Engineer: A loop tyrosine with an arginine beside it marks the site on our target, a DUF4259 domain-containing protein. The binder is a nanobody, and numbering runs sequentially along each chain, without an antibody scheme.

Target: MARVRTGPFENDDALDFLDQLEEAEPAERPVRVLRALRRVVGTEEYIDAPVMAEAVAAAAVVAASEDPEAVVGERYLPPWLDSDPLDVDEELEELASQALHRALRPDQNEWWELWEEAAATDDVTEVVSRYLEVFGD

Starting nanobody: QVQLQESGGGLVQAGGSLRLSCAASGTISINYMAGWYRQAPGKEREFVATIRSNGKTYYADSVKGRFTISRDNAKNTVYLQMNSLKPEDTAVYYCAVDSGGVISTEYWGQGTQVTVSS

Predicted complex (target, then binder):
Amino acid sequence: MARVRTGPFENDDALDFLDQLEEAEPAERPVRVLRALRRVVGTEEYIDAPVMAEAVAAAAVVAASEDPEAVVGERYLPPWLDSDPLDVDEELEELASQALHRALRPDQNEWWELWEEAAATDDVTEVVSRYLEVFGD
Amino acid sequence: QVQLQESGGGLVQAGGSLRLSCAASGTISINYMAGWYRQAPGKEREFVATIRSNGKTYYADSVKGRFTISRDNAKNTVYLQMNSLKPEDTAVYYCAVDSGGVISTEYWGQGTQVTVSS
């Protein structure tokens, strides 16, 4: 029996990003998260699926740092996120929210195209919306 | 057709050990990500352990230090060594294998019963 996994950490691009955060100095983590988010926020260019997957994972890290309940049940939750959450300021929170809203827009978005091909856009939208609720959206 | 086959379950006394195996066949490869989950009667299925393509392992807090996930890529088989078993470990244990990629497909085995008596 097979099904598509919709969680933000349930793919190689997300997990490679999380490994990079784990290996980085804790003070570098917010900068790396901001960089991942900025690659999808405010661009008019086509966004490749790995770039969006990384941004979605980055936004989930921000959400989990504010509300650990947001990631309850996530399978590949990195252990450092529990012990060493990000210090989330207003800019980081706003960028995370904007990145997740961008992920759900179909235009110029390879990540969304893949979910359409998998016939799973409703499922992934439900997951992303749960994270947006952390940000008051 | 059955593409993931769990084995090694059974009845064991508390404090004992069991080793579960999950053999993948057909086009399914355990080289990407493979893991174990369990479901006790009346409870939701819960994560136990996973191993990634790069060998990194993840464990639920409830099993850390007692369970070890490993794999044999040549045999396309993933293992769960369960030590210091407790009655609360009683459950059906399921093997799960992920295809990997940005969109990941997950395949599940039929499950094997583990019963730990006091």
């Amino acid at each position: 029996m097979a099904r598509v996994r919709t969680g933000p950490f349930e793919n190689d691009d997300a997990l490679d990003f999380l490994d990079q955060l784990e290996e980085a100095e804790p003070a570098e983590r917010p900068v790396r998260v901001l960089r991942a988010l900025r690659r999808v926020v405010g661009t008019e260019e086509y966004i490749d699926a790995p770039v969006m997957a990384e941004a979605v994972a980055a936004a989930a890290v921000v959400a989990a740092s504010e509300d650990p309940e947001a990631v309850v049940g996530e399978r590949y939750l990195p252990p450092w996120l529990d012990s060493d959450p990000l210090d989330v300021d207003e800019e980081l929170e706003e960028l995370a929210s904007q990145a997740l809203h961008r992920a759900l827009r179909p235009d110029q978005n390879e990540w969304w195209e893949l979910w359409e091909e998998a016939a799973a856009t409703d499922d992934v939208t439900e997951v992303v919306s749960r994270y947006l609720e952390v940000f008051g959206d | 057709q059955v593409q993931l086959q769990e084995s090694g379950g059974g009845l064991v006394q508390a404090g004992g050990s069991l080793r579960l195996s999950c053999a993948a066949s057909g086009t399914i490869s355990i080289n990407y990500m493979a893991g174990w989950y369990r479901q006790a009667p009346g409870k939701e299925r819960e994560f136990v352990a996973t191993i990634r393509s790069n060998g990194k392992t993840y464990y639920a807090d409830s099993v850390k230090g007692r369970f070890t996930i490993s794999r044999d890529n040549a045999k396309n088989t993933v293992y769960l060594q369960m030590n210091s078993l407790k009655p609360e470990d009683t459950a059906v244990y399921y093997c799960a294998v992920d295809s990997g990629g940005v969109i990941s497909t997950e395949y599940w085995g039929q499950g094997t019963q583990v019963t730990v008596s006091s």

Analyst: Every structure and outcome here is computed, and none has been checked by experiment. Initially, binder Met33, Thr50 and Asp98 surround that tyrosine, target Tyr76. In CDR2, Arg52 and Lys56 pair with an acidic target helix. CDR3 lays Val102 and Ile103 on a hydrophobic patch around target Leu114, then makes backbone hydrogen bonds with target Arg5 and Arg3.

Engineer: Each variant is built on the incumbent, the best design so far. Is M33V+I103V predicted to improve on the starting nanobody?

Analyst: No, it is a step backward. Binder Met33 rests against target Leu15 and Tyr76, and binder Ile103 against target Leu114 and Trp115. With both shortened, the nanobody cannot be placed reliably. Lost hydrophobic contact is a plausible cause, at either position or both.

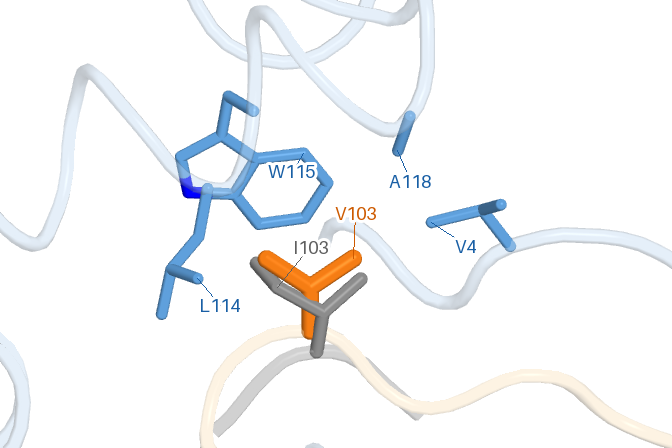
I103V near target Val4, Leu114, Trp115 and Ala118, with the old side chain gray, the new one orange and target residues blue. These views use one predicted model apiece and draw its polar contacts as dashes; the text goes by what most predictions agree on, which may be fewer bonds.

Engineer: Can I30T+N31D+M33I+T105I out-bind the incumbent?

Analyst: No, the prediction is a tie, so the starting design stays. Binder Ile33 keeps target Tyr76 and exchanges Leu15 for Asp12, while binder Ile105 settles against target Ala2. Binder position 30 still has no lasting contact, and Asp31 only grazes target Asp12.

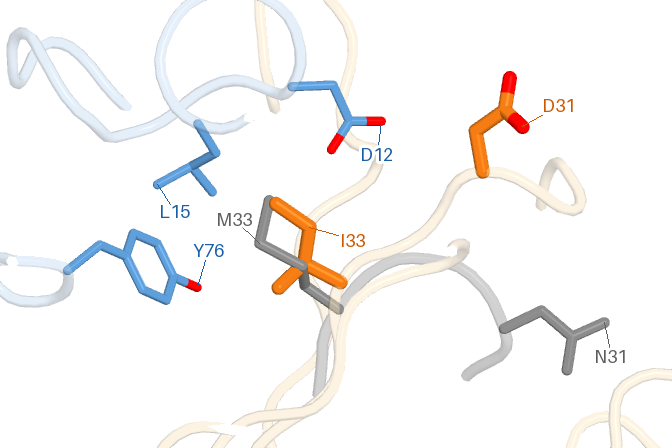
M33I and N31D, with target Asp12, Leu15 and Tyr76.

Engineer: How would you categorise T50I: affinity-enhancing, affinity-reducing or affinity-neutral?

Analyst: It is predicted to be strongly affinity-reducing. Binder Thr50 lies against target Tyr76, and isoleucine leaves no dependable binding arrangement. It removes a hydroxyl and adds bulk, so I infer that this spot prefers something small and polar.

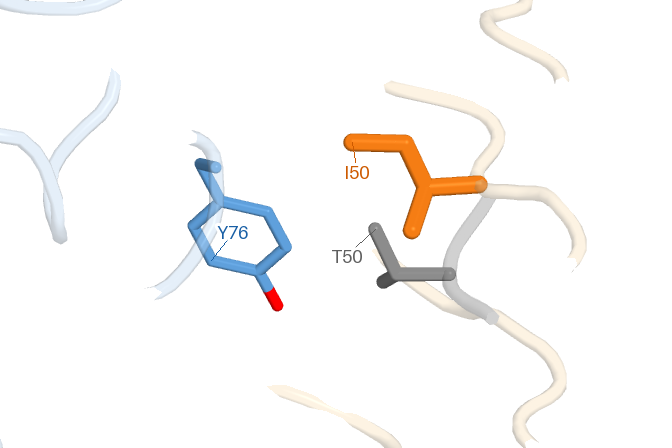
T50I beside target Tyr76.

Engineer: Does T50D+E106L reduce the binder's hold on the target?

Analyst: No, the modelled hold becomes firmer, and this is the new incumbent. Where threonine simply touched target Tyr76, binder Asp50 hydrogen-bonds to it and forms a salt bridge with target Arg75. Binder Leu106 gives up glutamate's salt bridges to target Arg3, Arg5 and Arg75, but keeps the backbone bond to Arg3 and the packing against Arg5. A short carboxylate seems well suited to the arginine and tyrosine pair, though neither substitution is tested alone.

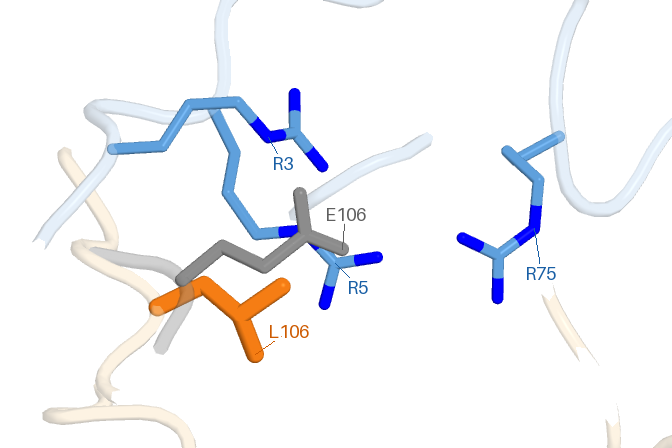
E106L, with target Arg3, Arg5 and Arg75.

Engineer: What does R52Y+D98A+V102L+S104E do to the strength of the complex?

Analyst: It greatly weakens the predicted complex, and no trustworthy placement emerges. It removes the charges that link binder Arg52 to target Asp12, Asp16 and Asp19, and binder Asp98 to target Arg5. That may be costly, but so may a larger residue by target Ala49 and Pro50, or replacing binder Ser104, whose backbone pairs with target Arg5.

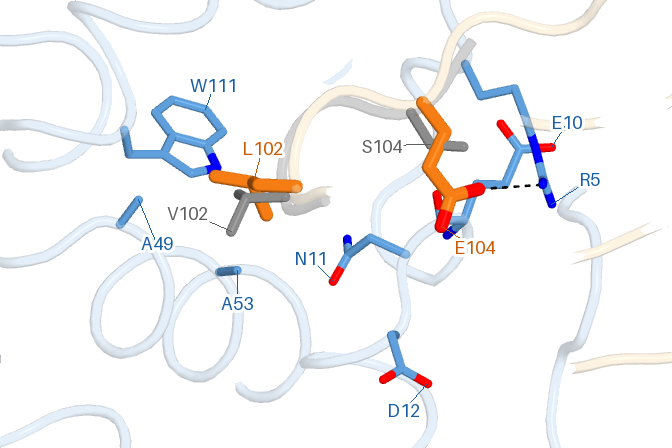
V102L and S104E, with target Arg5, Glu10, Asn11, Asp12, Ala49, Ala53 and Trp111.

Engineer: Is Y58D+S99R+G100W+V102T predicted to be an improvement?

Analyst: Yes, and all four substitutions carry forward. Binder positions 99 and 100 previously had no stable partner. Now Arg99 forms a salt bridge with target Glu117, and Trp100 covers target Leu114 and Glu117. Binder Thr102, similar to valine in shape but polar, stays against target Ala49 and adds hydrogen bonds to Asp13 and, through its backbone, Asn11. Binder Asp58 loses the old ring's packing against target Tyr76. The broader CDR3 contact probably helps, but the credit belongs to the set.

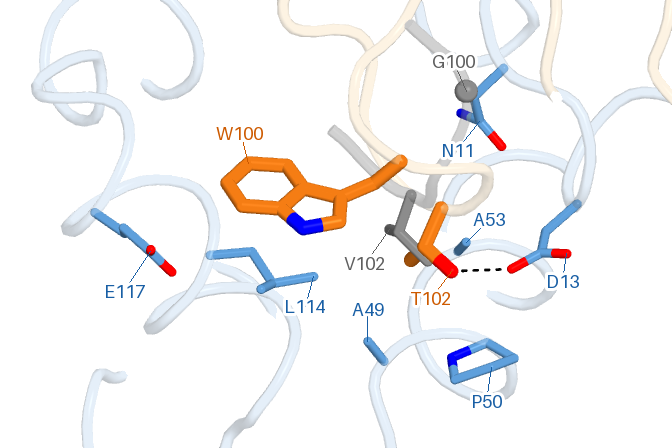
V102T and G100W, with target Asn11, Asp13, Ala49, Pro50, Leu114 and Glu117.

Engineer: Can T105F out-bind that design?

Analyst: Yes, it is predicted to, and it becomes the incumbent. Binder Thr105 touched target Val4, whereas phenylalanine spans target Arg3 and Ala118. Binder Ile103 also gains contact with target Trp111. The ring appears large enough to reach both the target's N-terminal segment and the neighbouring helix.

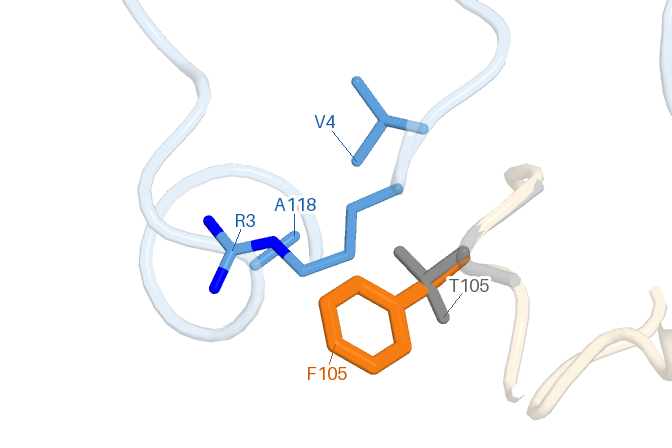
T105F, with target Arg3, Val4 and Ala118.

Engineer: Is R99Y+L106Y affinity-enhancing, affinity-reducing or neutral?

Analyst: Sharply affinity-reducing, by prediction. Binder Tyr99 finds nothing to replace the salt bridge with target Glu117. Binder Tyr106 bonds to the backbone of target Glu10, but loses leucine's backbone pairing with Arg3 and packing against Arg5. Either loss could loosen CDR3.

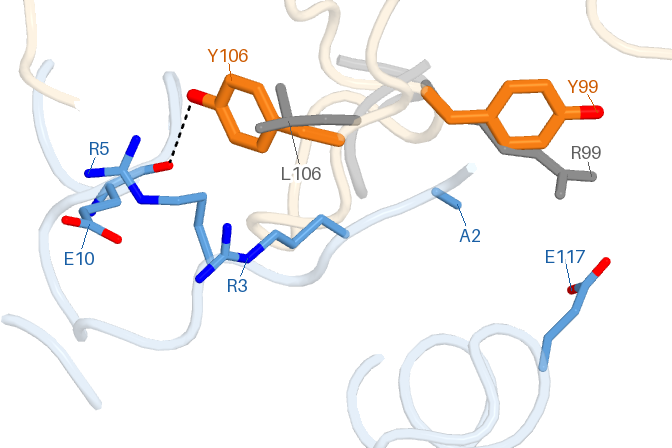
L106Y and R99Y, with target Ala2, Arg3, Arg5, Glu10 and Glu117.

Engineer: Does Y32R loosen the binder's hold?

Analyst: Yes, the expected hold is much reduced. Arginine, like tyrosine, only brushes target Asp12, and the opposite charges form no salt bridge. Elsewhere, binder Ser53 loses its packing against that aspartate, and binder Trp108 its hydrogen bond to target Ala2. The contacts at position 32 itself do not explain so large a drop.

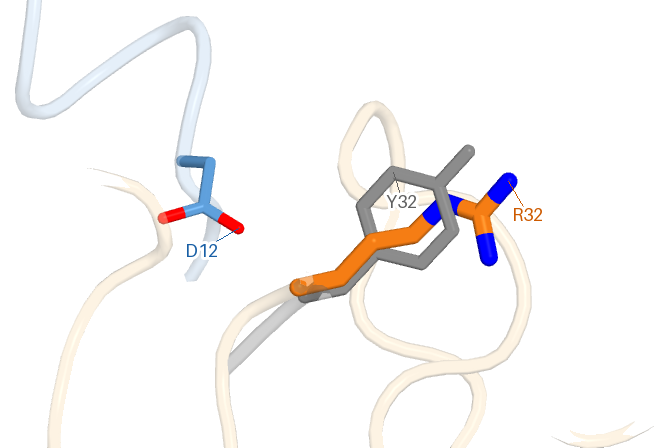
Y32R beside target Asp12.

Engineer: What does Y32F do to the strength of the complex?

Analyst: Nothing notable in the prediction, so the incumbent keeps Tyr32. Phenylalanine has the same glancing contact with target Asp12, while contacts around the target's N-terminus reshuffle. The hydroxyl looks dispensable. Given the arginine result, the ring may help shape the binder's loop.

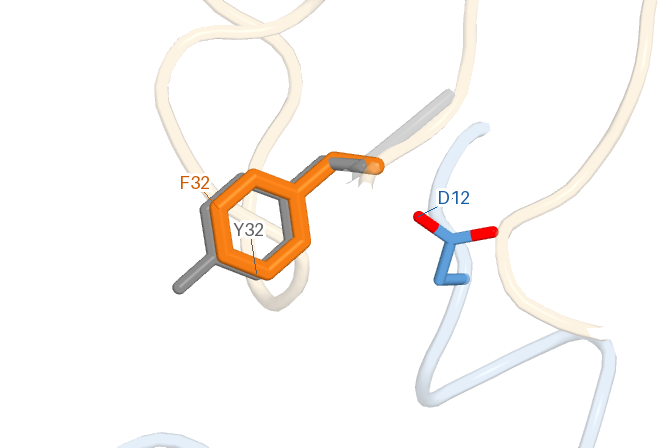
Y32F beside target Asp12.

Engineer: Is Y32E+S53T+D98N+T102S predicted to improve on the incumbent?

Analyst: No, it is a step backward. Binder Glu32 brings a negative charge close to target Asp12, and binder Asn98 trades the salt bridge with target Arg5 for a hydrogen bond to the Glu10 backbone. Binder Thr53 and Ser102 keep hydrogen bonds to target Asp12 and Asp13 respectively. Poorer charge matching is a reasonable guess, though no substitution is isolated.

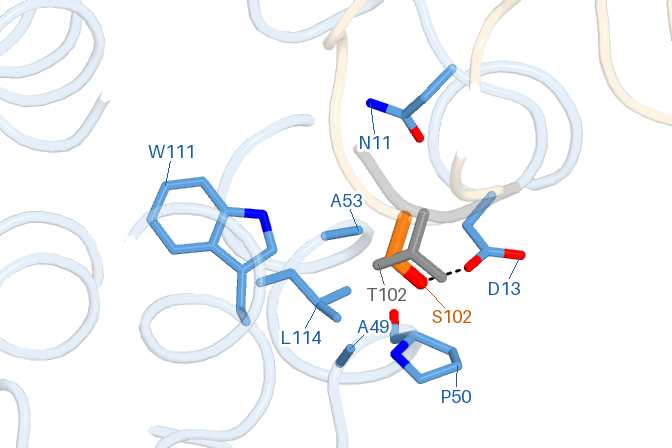
T102S, with target Asn11, Asp13, Ala49, Trp111 and Leu114.

Engineer: Can M33I+R99D+F105T+L106E out-bind the incumbent?

Analyst: No, it is predicted to fall far short, with no convincing bound arrangement. Binder Asp99 puts an acid where arginine paired with target Glu117, and binder Thr105 undoes the helpful phenylalanine. Both are plausible costs, but they cannot be separated from the changes at binder positions 33 and 106.

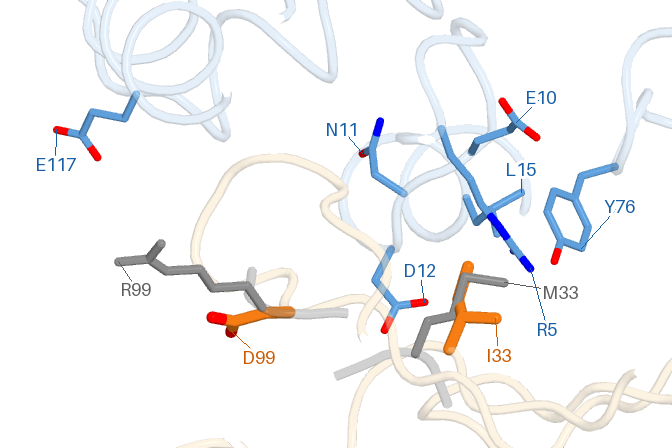
M33I and R99D, with target Arg5, Asp12, Leu15, Tyr76 and Glu117.

Engineer: How would you categorise the effect of M33F on affinity?

Analyst: Strongly affinity-reducing, as computed. Binder Phe33 keeps the backbone hydrogen bond to target Asp12 and now presses against target Arg5. Meanwhile binder Tyr37 loses its bond to that arginine, binder Asp98 ends up near the like-charged target Asp12, and binder Ile103 and Phe105 lose target Trp111 and Arg3 respectively. I infer that the rigid ring disturbs its neighbours.

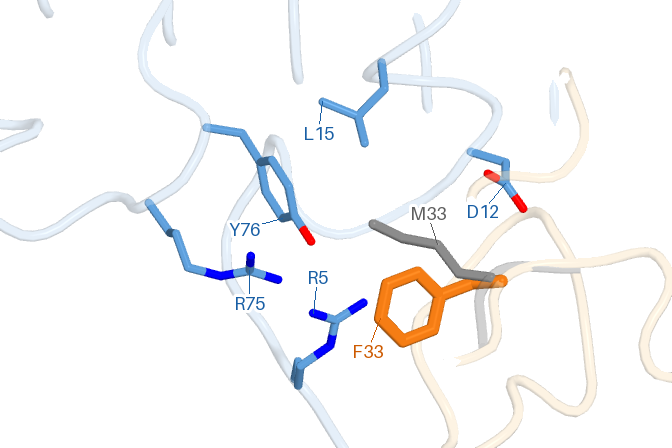
M33F, with target Arg5, Asp12, Leu15, Arg75 and Tyr76.

Engineer: Does D50T+W100F+G101R+T102V reduce the hold?

Analyst: No, the predicted hold is about the same, and the incumbent stays. Binder Arg101 keeps glycine's backbone bonds and adds salt bridges to target Asp13 and Asp16. Against that, binder Thr50 lacks the bridge to target Arg75, binder Val102 lacks threonine's hydrogen bonds, and binder Phe100 and Arg99 let go of target Glu117. The gains and losses may cancel.

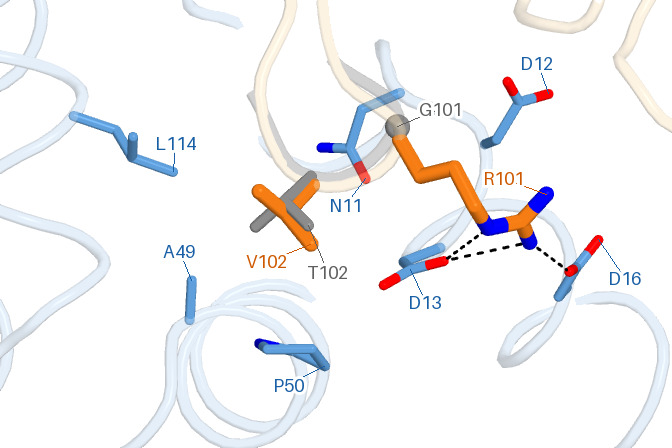
T102V and G101R, with target Asn11, Asp12, Asp13, Asp16, Ala49, Pro50 and Leu114.

Engineer: What does Y32F+D50R+G101A+S104K do to the complex?

Analyst: It weakens it severely in the prediction, leaving the binder's position uncertain. Y32F was neutral alone, which points toward the others. Binder Arg50 may repel target Arg75, the former partner of Asp50, and binder Lys104 may repel target Arg5, which serine hydrogen-bonded. Binder Ala101 also adds a methyl where the backbone meets target Asp12 and Asp13.

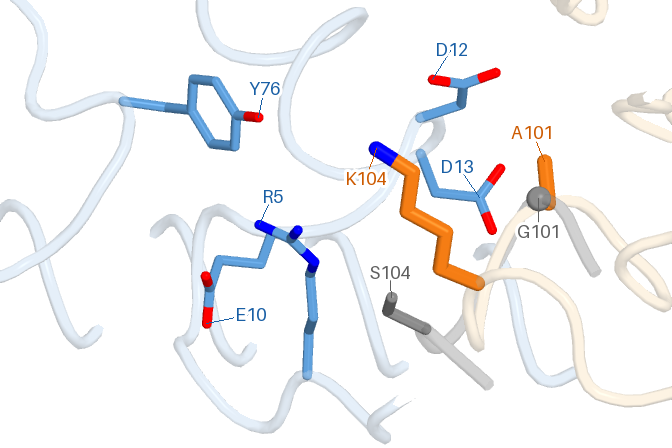
S104K and G101A, with target Arg5, Glu10, Asp12, Asp13 and Tyr76.

Engineer: Is S53N+S104L predicted to be an improvement?

Analyst: No, it is a large step backward. Binder Asn53 shifts its side-chain hydrogen bond from target Asp12 to Asp16. Binder Leu104 touches target Arg5, Glu10 and Asn11, but serine's hydrogen bonds to Arg5 vanish, as does the backbone bond from binder Leu106 to target Arg3. The added packing seems a poor exchange for that backbone pairing, although Asn53 may contribute.

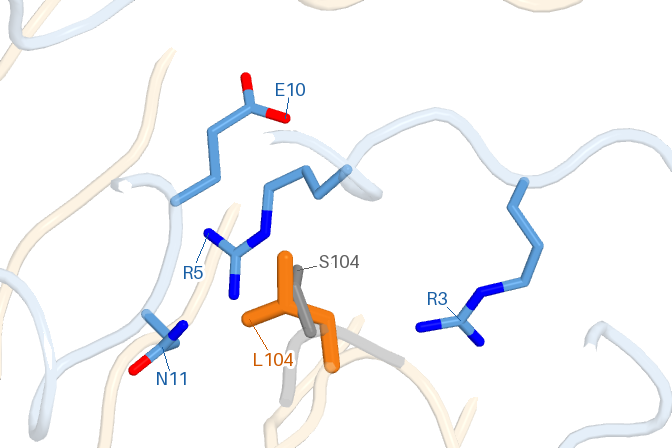
S104L, with target Arg3, Arg5, Glu10 and Asn11.

Engineer: Can Y32H+R52K+R99K+T102G out-bind the incumbent?

Analyst: No, its predicted binding falls far short, and no reliable complex emerges. The lysines preserve charge but may not reproduce arginine's reach and bonding toward target Asp16, Asp19 and Glu117. Binder Gly102 removes the side chain that met target Asp13, Ala49 and Leu114, and His32 alters a sensitive binder position. The blame cannot be apportioned.

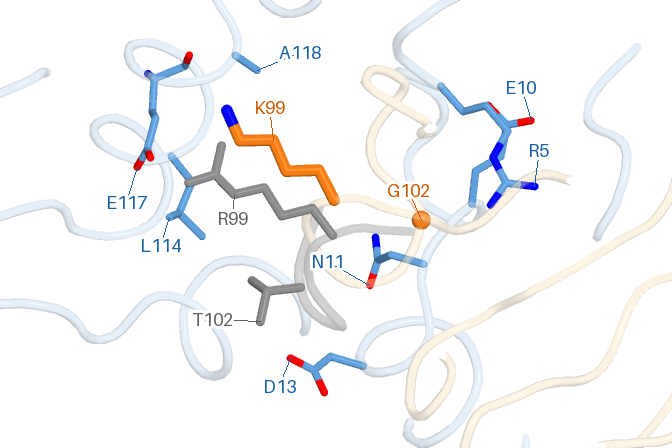
T102G and R99K laid onto the incumbent's pose, with target Asn11, Asp13, Leu114, Glu117 and Ala118.

Engineer: Is N54L+R99L+G101I+F105L affinity-enhancing, affinity-reducing or neutral?

Analyst: It is expected to be heavily affinity-reducing. Binder Leu99 loses the salt bridge to target Glu117, and binder Ile101 the backbone bond to target Asp13. Binder Leu105 sits by target Ala2 and Val4 instead of Arg3 and Ala118, while binder position 54 stays peripheral. With binder Trp100 also leaving target Leu114, CDR3 seems less well seated.

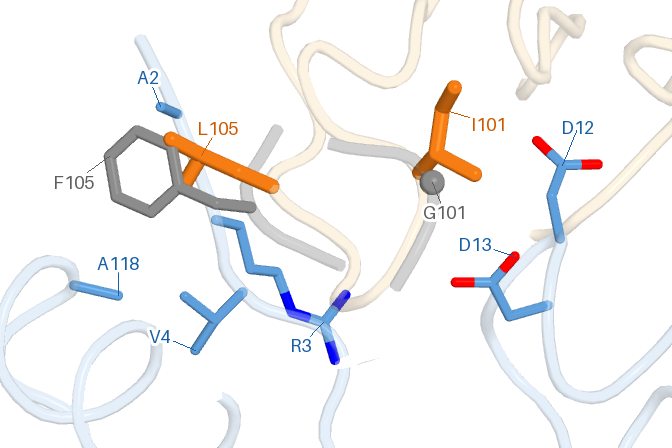
F105L and G101I, with target Ala2, Arg3, Val4, Asp12, Asp13 and Ala118.

Engineer: Which design comes out best overall?

Analyst: The one carrying T50D+Y58D+S99R+G100W+V102T+T105F+E106L. It is predicted to bind far better than the start, and its interface is modelled with confidence.

Final nanobody: QVQLQESGGGLVQAGGSLRLSCAASGTISINYMAGWYRQAPGKEREFVADIRSNGKTDYADSVKGRFTISRDNAKNTVYLQMNSLKPEDTAVYYCAVDRWGTISFLYWGQGTQVTVSS

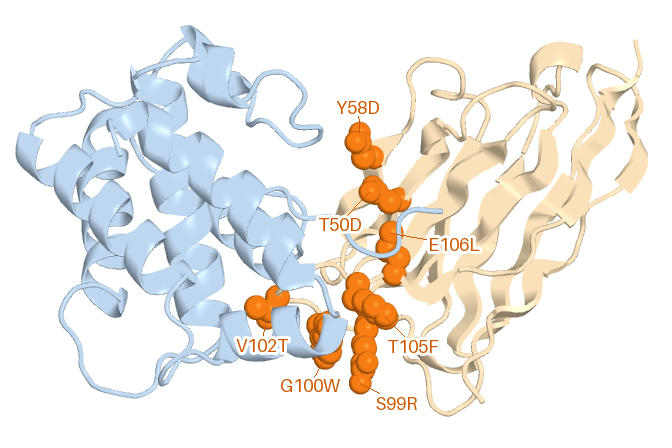
The whole final complex, with the target pale blue, the binder pale orange and side chains that differ from the start as orange spheres.

Engineer: What does this target want from a binder?

Analyst: The predictions favor a CDR3 that combines backbone pairing with hydrophobic cover. Binder Ser104 and Leu106 pair with target Arg5 and Arg3, and binder Gly101 with target Asp12 and Asp13, beside a compact Thr102. Binder Trp100 and Ile103 cover the helix around target Leu114. An aromatic ring at binder position 105, reaching target Arg3 and Ala118, is the one gain shown in isolation.

They also favor matched charges: binder Asp50 and Asp58 at target Arg75, binder Asp98 at target Arg5, binder Arg52 and Lys56 around target Asp19, and binder Arg99 at target Glu117. That evidence comes from grouped substitutions and modelled contacts, and some bridges appear exchangeable for others.

They disfavor isoleucine at binder position 50, phenylalanine at 33 and arginine at 32, each very costly alone. Every variant replacing binder Arg52, Arg99 or Ser104 also fares much worse, though always alongside other changes. On balance, they favor keeping position 104 small and polar, keeping like charges apart, and adding bulk only where the backbone pairing survives.